Researcher: The target is the type I-E CRISPR-associated protein Cas5/CasD from Actinomycetes: MSVLLLRLAGPLQSWGDSSRFTARRTRNEPTKSGVLGLLAAAQGRRRTDPLEDLAALSFGVRIDQRGRIERDFHTAIRRIEGKRPEPMPLSTRYYLTDALFLVGLSGDGSLLEALHESLLEPAFPLYLGRRSCVPLEPLSLGVDHDIADVESALRAKEWQAAEWYRRQQSREVHLELVLDAHEEAVRETFVETQRDVPRSFDPEHREYGWRSVVRPDPLVVDNPLGRSGADFMAVHGGG

The starting nanobody, numbered sequentially along its chain, is: QVQLQESGGGLVQPGGSLRLSCAASGTISNLFSVGWYRQAPGKERELVASIFGYRHIKYAESVEGRFTISRDNVKNTLYLQMNSLKPEDTAMYYCRDYASNSWGQGTQVTVSS

Here is the predicted structure of the unmutated complex.
Amino acid sequence: MSVLLLRLAGPLQSWGDSSRFTARRTRNEPTKSGVLGLLAAAQGRRRTDPLEDLAALSFGVRIDQRGRIERDFHTAIRRIEGKRPEPMPLSTRYYLTDALFLVGLSGDGSLLEALHESLLEPAFPLYLGRRSCVPLEPLSLGVDHDIADVESALRAKEWQAAEWYRRQQSREVHLELVLDAHEEAVRETFVETQRDVPRSFDPEHREYGWRSVVRPDPLVVDNPLGRSGADFMAVHGGG
Amino acid sequence: QVQLQESGGGLVQPGGSLRLSCAASGTISNLFSVGWYRQAPGKERELVASIFGYRHIKYAESVEGRFTISRDNVKNTLYLQMNSLKPEDTAMYYCRDYASNSWGQGTQVTVSS
């Protein structure tokens, strides 16, 4: 067992299934289906190709730079013969701006090396969600063959946030982790479920499964560039 | 359930050739991510060659240039063409399907003068 680490950074990201989001939190982190779709695109998989090897990977996310949700809406001018131009209805899209995530994938080391190589020379263009969400840098940080689990790999990696972001944070930062649950963890901890395990991307037979998710104790990181408690209070009352 | 059956092993002289086959049956859509492994007596099982998706073929350094992995998704069969065989290639050879984490029962390859 090995771990592949990804660094998902760009001006815009979008990770959601709006058709199924009725009673759940807005997604502020990458979905398993979104990341596996990214890997499938890098490999040149067609939407009807098998996904079982990817779906079997253990998945986890660390939130290194919390993005802001921004609204993007488009107004188009409708031109009808014999009428003055008029705006079309707004189309609203939500994006995370300036987000940075680490993603860990655990599985067979040879498979993960092949995925790493695909991310270096992708067969199709790669997007962090929608087509407007272009990554700034190569996504793969490589495969670690000496670490067996996603949580350990994510906890070992240094904080990836940009200097401008670190200056805005406190001197002690808590990096949130969101991980696939083990069967034993489900019995002993509070878990949630998410419907983002892809079984088929086929437009005629789209299918998603469920996974259990845990949010363990965050990674605590010292931030020498951060604001002190006094500076925090002076700015806006401890916000 | 996926079932894998290897064949084509045997006894061969150094410098000879063999072609291994791995037939897949059961509930399988395609041989998409597959590999050949080998295990010599008293040694750990090691990767020999693999295909991941459409483009990624890898070989162990010890067999590169001598062995060729291929597949036929119409027949659901994985192949290993082994040329210029050496005594150190003597092992039990196994095929693997990564999606189902299934292994064949193995086929013996013996290279001896």
């Amino acid at each position: 067992m090995s771990v592949l680490l990804l660094r998902l950074a760009g001006p815009l990201q979008s990770w959601g299934d709006s058709s199924r989001f009725t009673a759940r939190r807005t997604r502020n982190e990458p979905t398993k289906s979104g990341v596996l779709g990214l890997l499938a695109a890098a490999q040149g998989r067609r939407r009807t190709d098998p996904l079982e090897d990817l779906a079997a990977l253990s998945f986890g996310v660390r939130i290194d730079q919390r993005g802001r949700i921004e609204r993007d809406f488009h107004t188009a001018i409708r031109r009808i013969e014999g009428k003055r131009p008029e705006p079309m209805p707004l189309s609203t899209r939500y994006y995370l701006t300036d987000a940075l995530f680490l993603v860990g994938l655990s599985g067979d080391g040879s498979l993960l090396e092949a995925l790493h190589e695909s991310l270096l020379e992708p067969a199709f263009p790669l997007y962090l969600g929608r087509r407007s969400c272009v990554p700034l840098e190569p996504l793969s940080l490589g495969v670690d063959h000496d670490i067996a689990d996603v949580e350990s790999a994510l906890r070992a990696k240094e904080w990836q946030a940009a200097e401008w972001y670190r200056r805005q944070q406190s001197r002690e930062v808590h990096l949130e982790l969101v991980l696939d649950a083990h069967e034993e963890a489900v019995r002993e901890t509070f878990v949630e479920t998410q419907r983002d395990v892809p079984r088929s991307f086929d437009p005629e037979h789209r299918e998603y499964g469920w996974r259990s998710v845990v949010r363990p104790d965050p990674l605590v990181v010292d931030n020498p560039l951060g604001r002190s408690g006094a500076d925090f209070m002076a700015v806006h009352g401890g916000g | 359930q996926v079932q894998l059956q290897e064949s084509g092993g045997g006894l061969v002289q150094p410098g000879g050739s063999l072609r291994l086959s791995c037939a897949a049956s059961g509930t399988i859509s395609n041989l998409f991510s597959v590999g050949w492994y080998r295990q010599a007596p008293g040694k750990e099982r090691e990767l020999v060659a693999s295909i991941f998706g459409y483009r990624h073929i890898k070989y162990a350094e010890s067999v590169e240039g001598r062995f060729t992995i291929s597949r036929d998704n119409v027949k659901n069969t994985l192949y290993l063409q082994m040329n210029s065989l050496k005594p150190e290639d003597t092992a039990m050879y196994y095929c693997r399907d990564y999606a189902s984490n299934s292994w064949g029962q193995g086929t013996q390859v013996t290279v001896s003068s």

Modeller: Every structure and binding outcome discussed here is a computed prediction, not a measurement.

Researcher: Take F52→G with R55→N, in the binder's CDR2. F52 rests against target S110, L111 and A114, while R55 hydrogen-bonds to the backbone of target A42 and E121.

Modeller: This mutant is predicted to bind worse, so the starting design remains the incumbent. The binder sits differently, with G52 grazing target E151 and N55 finding no steady partner. Either lost side chain could explain the shift.

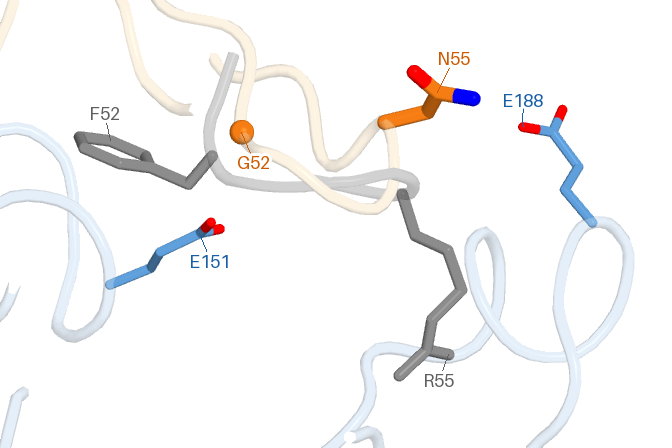
F52→G and R55→N near target E151 and E188, with the old binder overlaid on the mutant's pose (old side chains gray, new orange, target residues blue). The close-ups each come from a single predicted structure, whose polar contacts are dashed; the text follows the consensus of the predictions, so the two can differ.

Researcher: What about V34→M with A99→I? V34, in CDR1, has no lasting target contact; A99, in CDR3, touches target E52 and D53.

Modeller: Predicted binding is improved, and both edits carry forward. I99 keeps those contacts and also reaches target P50, while M34 makes none. The larger hydrophobic side chain at 99 plausibly fits better, though an indirect effect of M34 is possible.

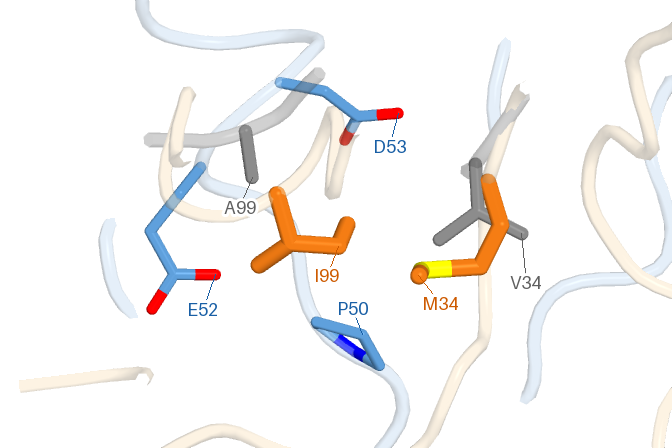
A99→I and V34→M, with target P50, E52 and D53.

Researcher: And N30→R in CDR1, where the asparagine only brushes target P50?

Modeller: Predicted binding is essentially unchanged, and the edit is not kept. R30 forms a salt bridge with target D49 and a hydrogen bond to the T48 backbone, but lies near the target's positive R46. Repulsion may cancel the gains.

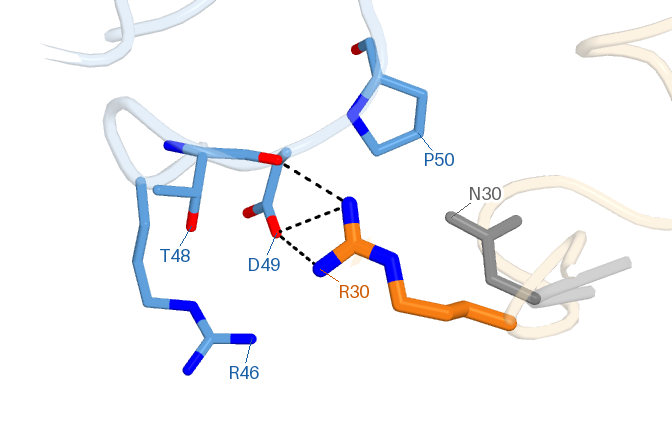
N30→R beside target R46, T48, D49 and P50.

Researcher: F52→W enlarges the ring lying against target S110, L111 and A114. What follows?

Modeller: The mutant is predicted to bind better and becomes the incumbent. W52 retains those contacts, extends to target D53 and D108, and hydrogen-bonds to S110, so its broader ring and NH group probably both help. Binder S33 and S50 gain hydrogen bonds to target D53 and S110 respectively, although binder R96 loses its salt bridge with D108.

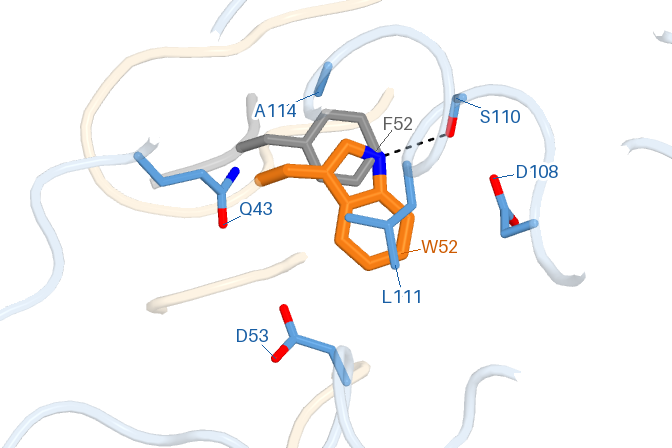
F52→W among target D53, D108, S110, L111 and A114.

Researcher: Consider Y54→S with Y98→P. Y54, in CDR2, lies against target G44 and D49 and hydrogen-bonds to D49. Y98, in CDR3, skims target D53 and D108.

Modeller: Predicted binding is greatly reduced, and no reliable placement emerges. Serine may be too short to replace tyrosine, and proline may distort CDR3, but their effects cannot be separated.

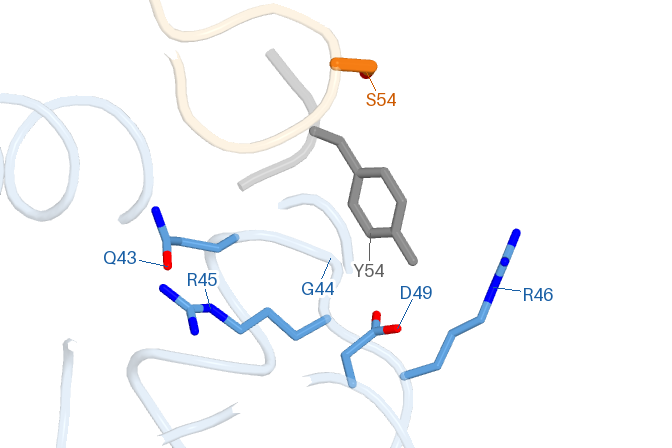
Y54→S overlaid on the earlier pose, near target G44, R45 and D49.

Researcher: Y54→R replaces that same tyrosine, now alongside H56→N. Binder H56 touches target A114 and hydrogen-bonds to S118.

Modeller: By the model, this mutant is far less likely to bind. Its position is uncertain. Arginine may be unwelcome near target R45 and R46, and asparagine may lose histidine's hold on the helix.

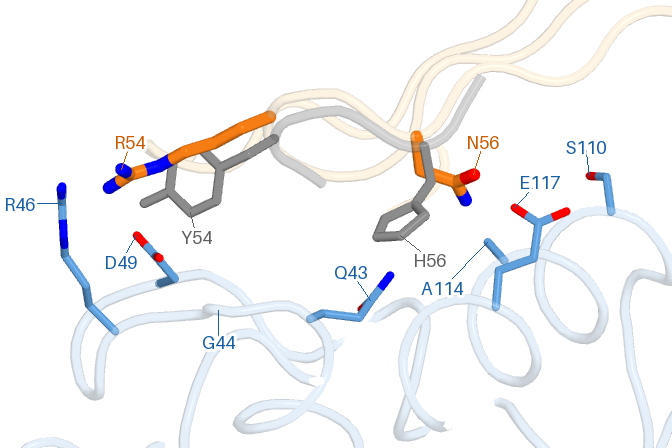
H56→N and Y54→R on the earlier pose, with target R46, D49, A114 and E117.

Researcher: What does W52→Y do alone, given tryptophan's contacts with target D53, D108, S110, L111 and A114?

Modeller: It is predicted to bind far worse, with no dependable pose. Since phenylalanine is tolerated here, the smaller ring is an unlikely explanation by itself. The hydroxyl at its tip may fit poorly.

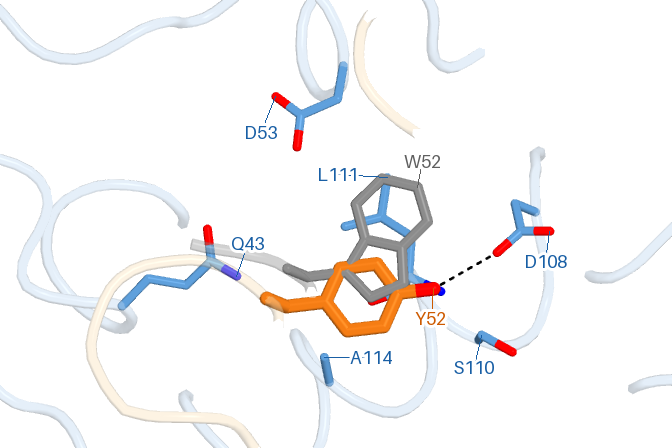
W52→Y with target D53, D108, S110, L111 and A114.

Researcher: And Y98→D, where the tyrosine only lightly meets target D53 and D108?

Modeller: Predicted binding is sharply reduced, and the binder cannot be placed with confidence. Such faint contacts hardly explain the drop, but a new negative charge near the target's aspartates could.

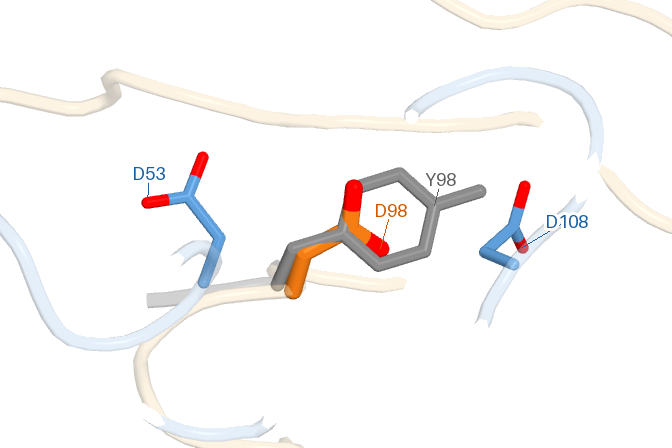
Y98→D on the earlier pose, beside target D53 and D108.

Researcher: Now N30→R comes with W52→H. N30 brushes target P50; W52 spans target D53, D108, L111 and A114 and hydrogen-bonds to S110.

Modeller: This mutant is more likely to bind, by the model, and both edits enter the incumbent. H52 nestles against target S110, L111 and A114, hydrogen-bonding to S110 and the L111 backbone. Binder R96 regains its salt bridge with target D108, and binder Y98 settles against D108 and bonds to S110, while the hydrogen bonds from binder S33 and S50 disappear. R30 has no steady contact and makes little difference alone in the earlier mutant, so histidine's compact, polar ring is the likelier cause.

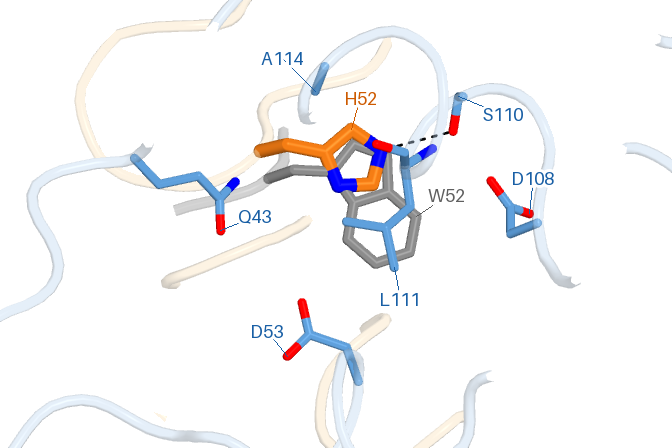
W52→H among target D108, S110, L111 and A114.

Researcher: I99→V shortens the side chain touching target P50, E52 and D53. Does that matter?

Modeller: Predicted binding is reduced, so I99 stays. Valine keeps P50 and E52 but misses D53, suggesting that reach matters. A new hydrogen bond from binder Y37 to target D108 apparently does not compensate.

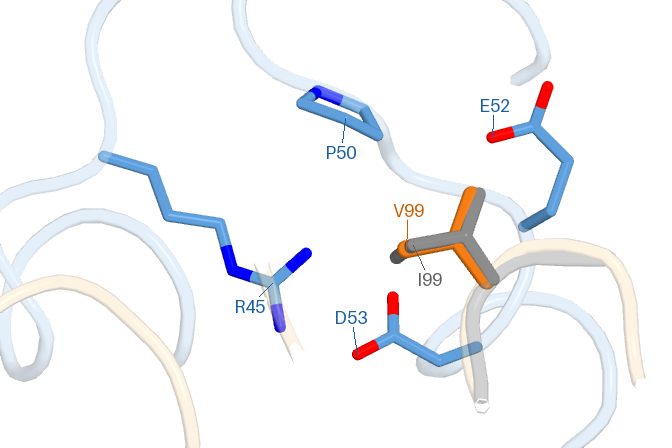
I99→V with target R45, P50, E52 and D53.

Researcher: How about H52→Y with Y54→R? H52 bonds to target S110 and L111, and Y54 to target D49.

Modeller: The pair is predicted to bind much worse, and no trustworthy pose results. Both substitutions appear in earlier unfavorable mutants, so a poorly fitting hydroxyl and charge repulsion may both contribute.

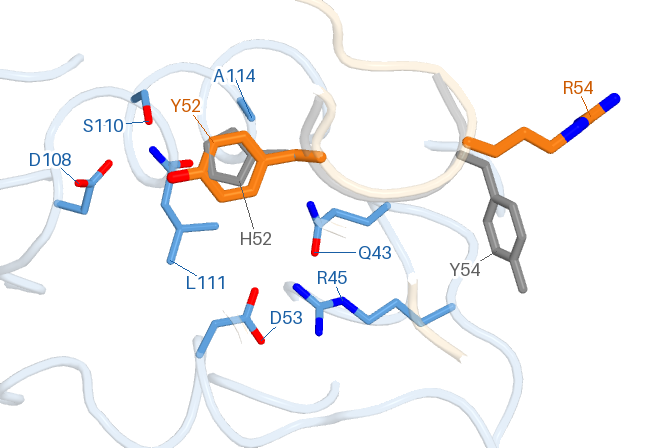
H52→Y and Y54→R on the earlier pose, with target R45, D53, S110 and L111.

Researcher: Take Y54→L with I99→V, changing the residues against target G44 and D49 and against target P50, E52 and D53.

Modeller: Predicted binding is heavily reduced, leaving the placement unresolved. Valine alone costs less, so leucine probably adds to the harm, perhaps because it lacks tyrosine's flat ring and hydroxyl.

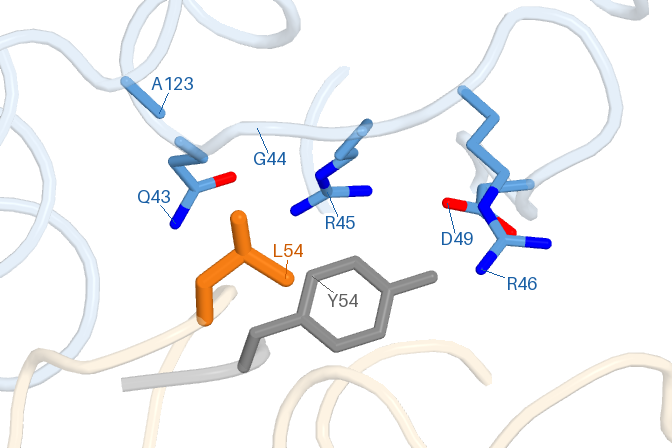
Y54→L near target G44, R45, R46 and D49.

Researcher: What of F32→Q with Y54→R? F32, in CDR1, lies against target R45, D49 and P50, sharing D49 with binder Y54.

Modeller: The model makes this mutant much less likely to bind. The binder adopts another pose, where Q32 grazes target V220 and R54 holds nothing steadily. Removing both aromatic rings probably releases the target loop around D49.

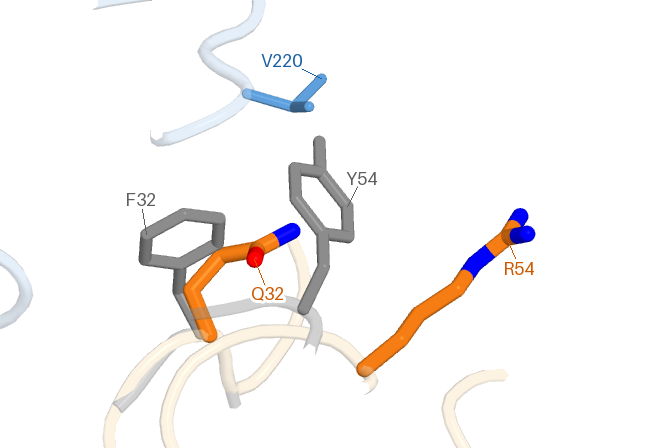
F32→Q and Y54→R with target V220, the old binder overlaid on the mutant's pose.

Researcher: And Y54→D with K58→L? Y54 contacts target G44 and D49, while K58, in CDR2, just reaches target E113.

Modeller: This mutant is predicted to bind far worse and has no convincing placement. Aspartate may repel target D49 while also giving up the ring's packing. The share due to L58 is unclear.

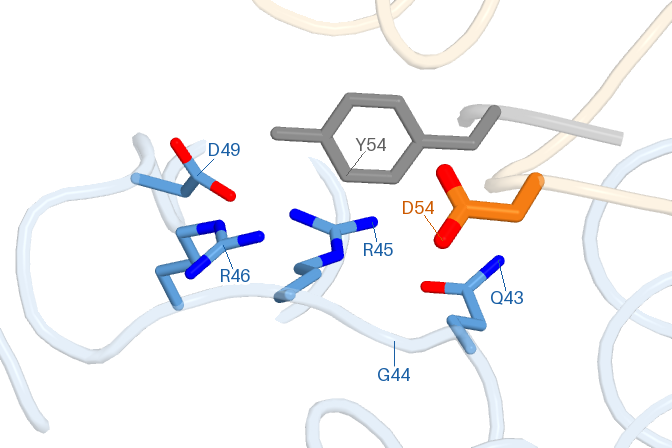
Y54→D beside target G44, R45, R46 and D49.

Researcher: H52→F and I99→F alter the contacts with target S110, L111 and A114 and with target P50, E52 and D53. What happens?

Modeller: Predicted binding is greatly reduced, with no reliable pose to inspect. F52 cannot make histidine's hydrogen bonds, but the starting design accommodates it, so crowding by F99 may also matter.

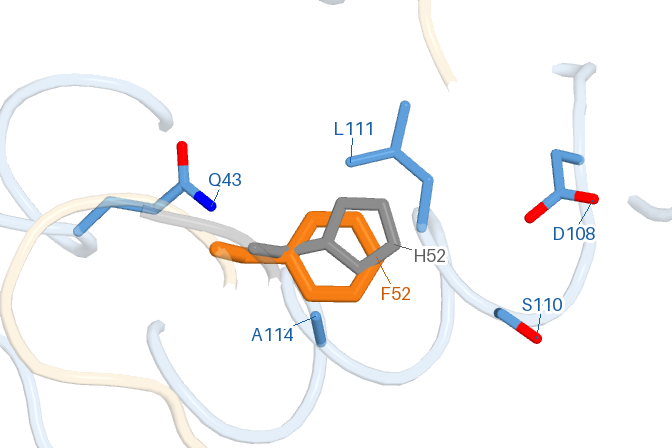
H52→F with target D108, S110, L111 and A114.

Researcher: Consider K58→N with I99→S. K58 skims target E113, and I99 covers target P50, E52 and D53.

Modeller: It is predicted to bind much worse. N58 grazes target S110, and S99 keeps E52 and D53 but loses P50, while binder S33 regains its hydrogen bond to D53. Lost hydrophobic packing at 99 is a plausible cause, though neither edit is isolated.

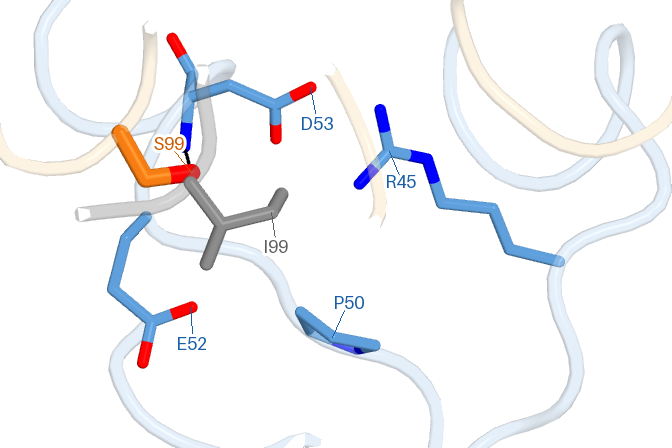
I99→S near target R45, P50, E52 and D53.

Researcher: Which design is best overall?

Modeller: The incumbent carrying N30→R, V34→M, F52→H and A99→I is predicted to bind far better than the start, with a confidently modelled interface: QVQLQESGGGLVQPGGSLRLSCAASGTISRLFSMGWYRQAPGKERELVASIHGYRHIKYAESVEGRFTISRDNVKNTLYLQMNSLKPEDTAMYYCRDYISNSWGQGTQVTVSS

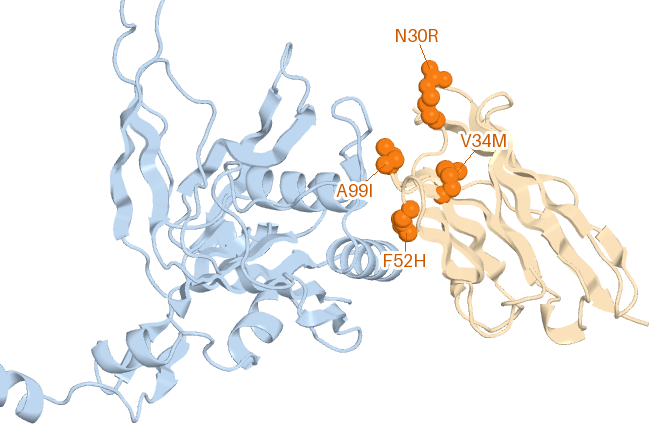
The whole final complex, with the target pale blue, the binder pale orange and side chains that differ from the start as orange spheres.

Researcher: What does this target want from a binder?

Modeller: The predictions favor aromatic binder residues F32 and Y54 against the target loop around D49, and hydrophobic I99 spanning target P50, E52 and D53. At binder position 52, they favor a ring with a hydrogen-bonding nitrogen, histidine or else tryptophan, facing target S110 and L111. Around these, binder R55 bonds to the backbone of target A42 and E121, binder H56 to target S118, and binder R96 and Y98 engage target D108.

They disfavor tyrosine at 52, aspartate at 98 and shortening I99. Every mutant replacing Y54 is also predicted to bind far worse, although each carries a second edit.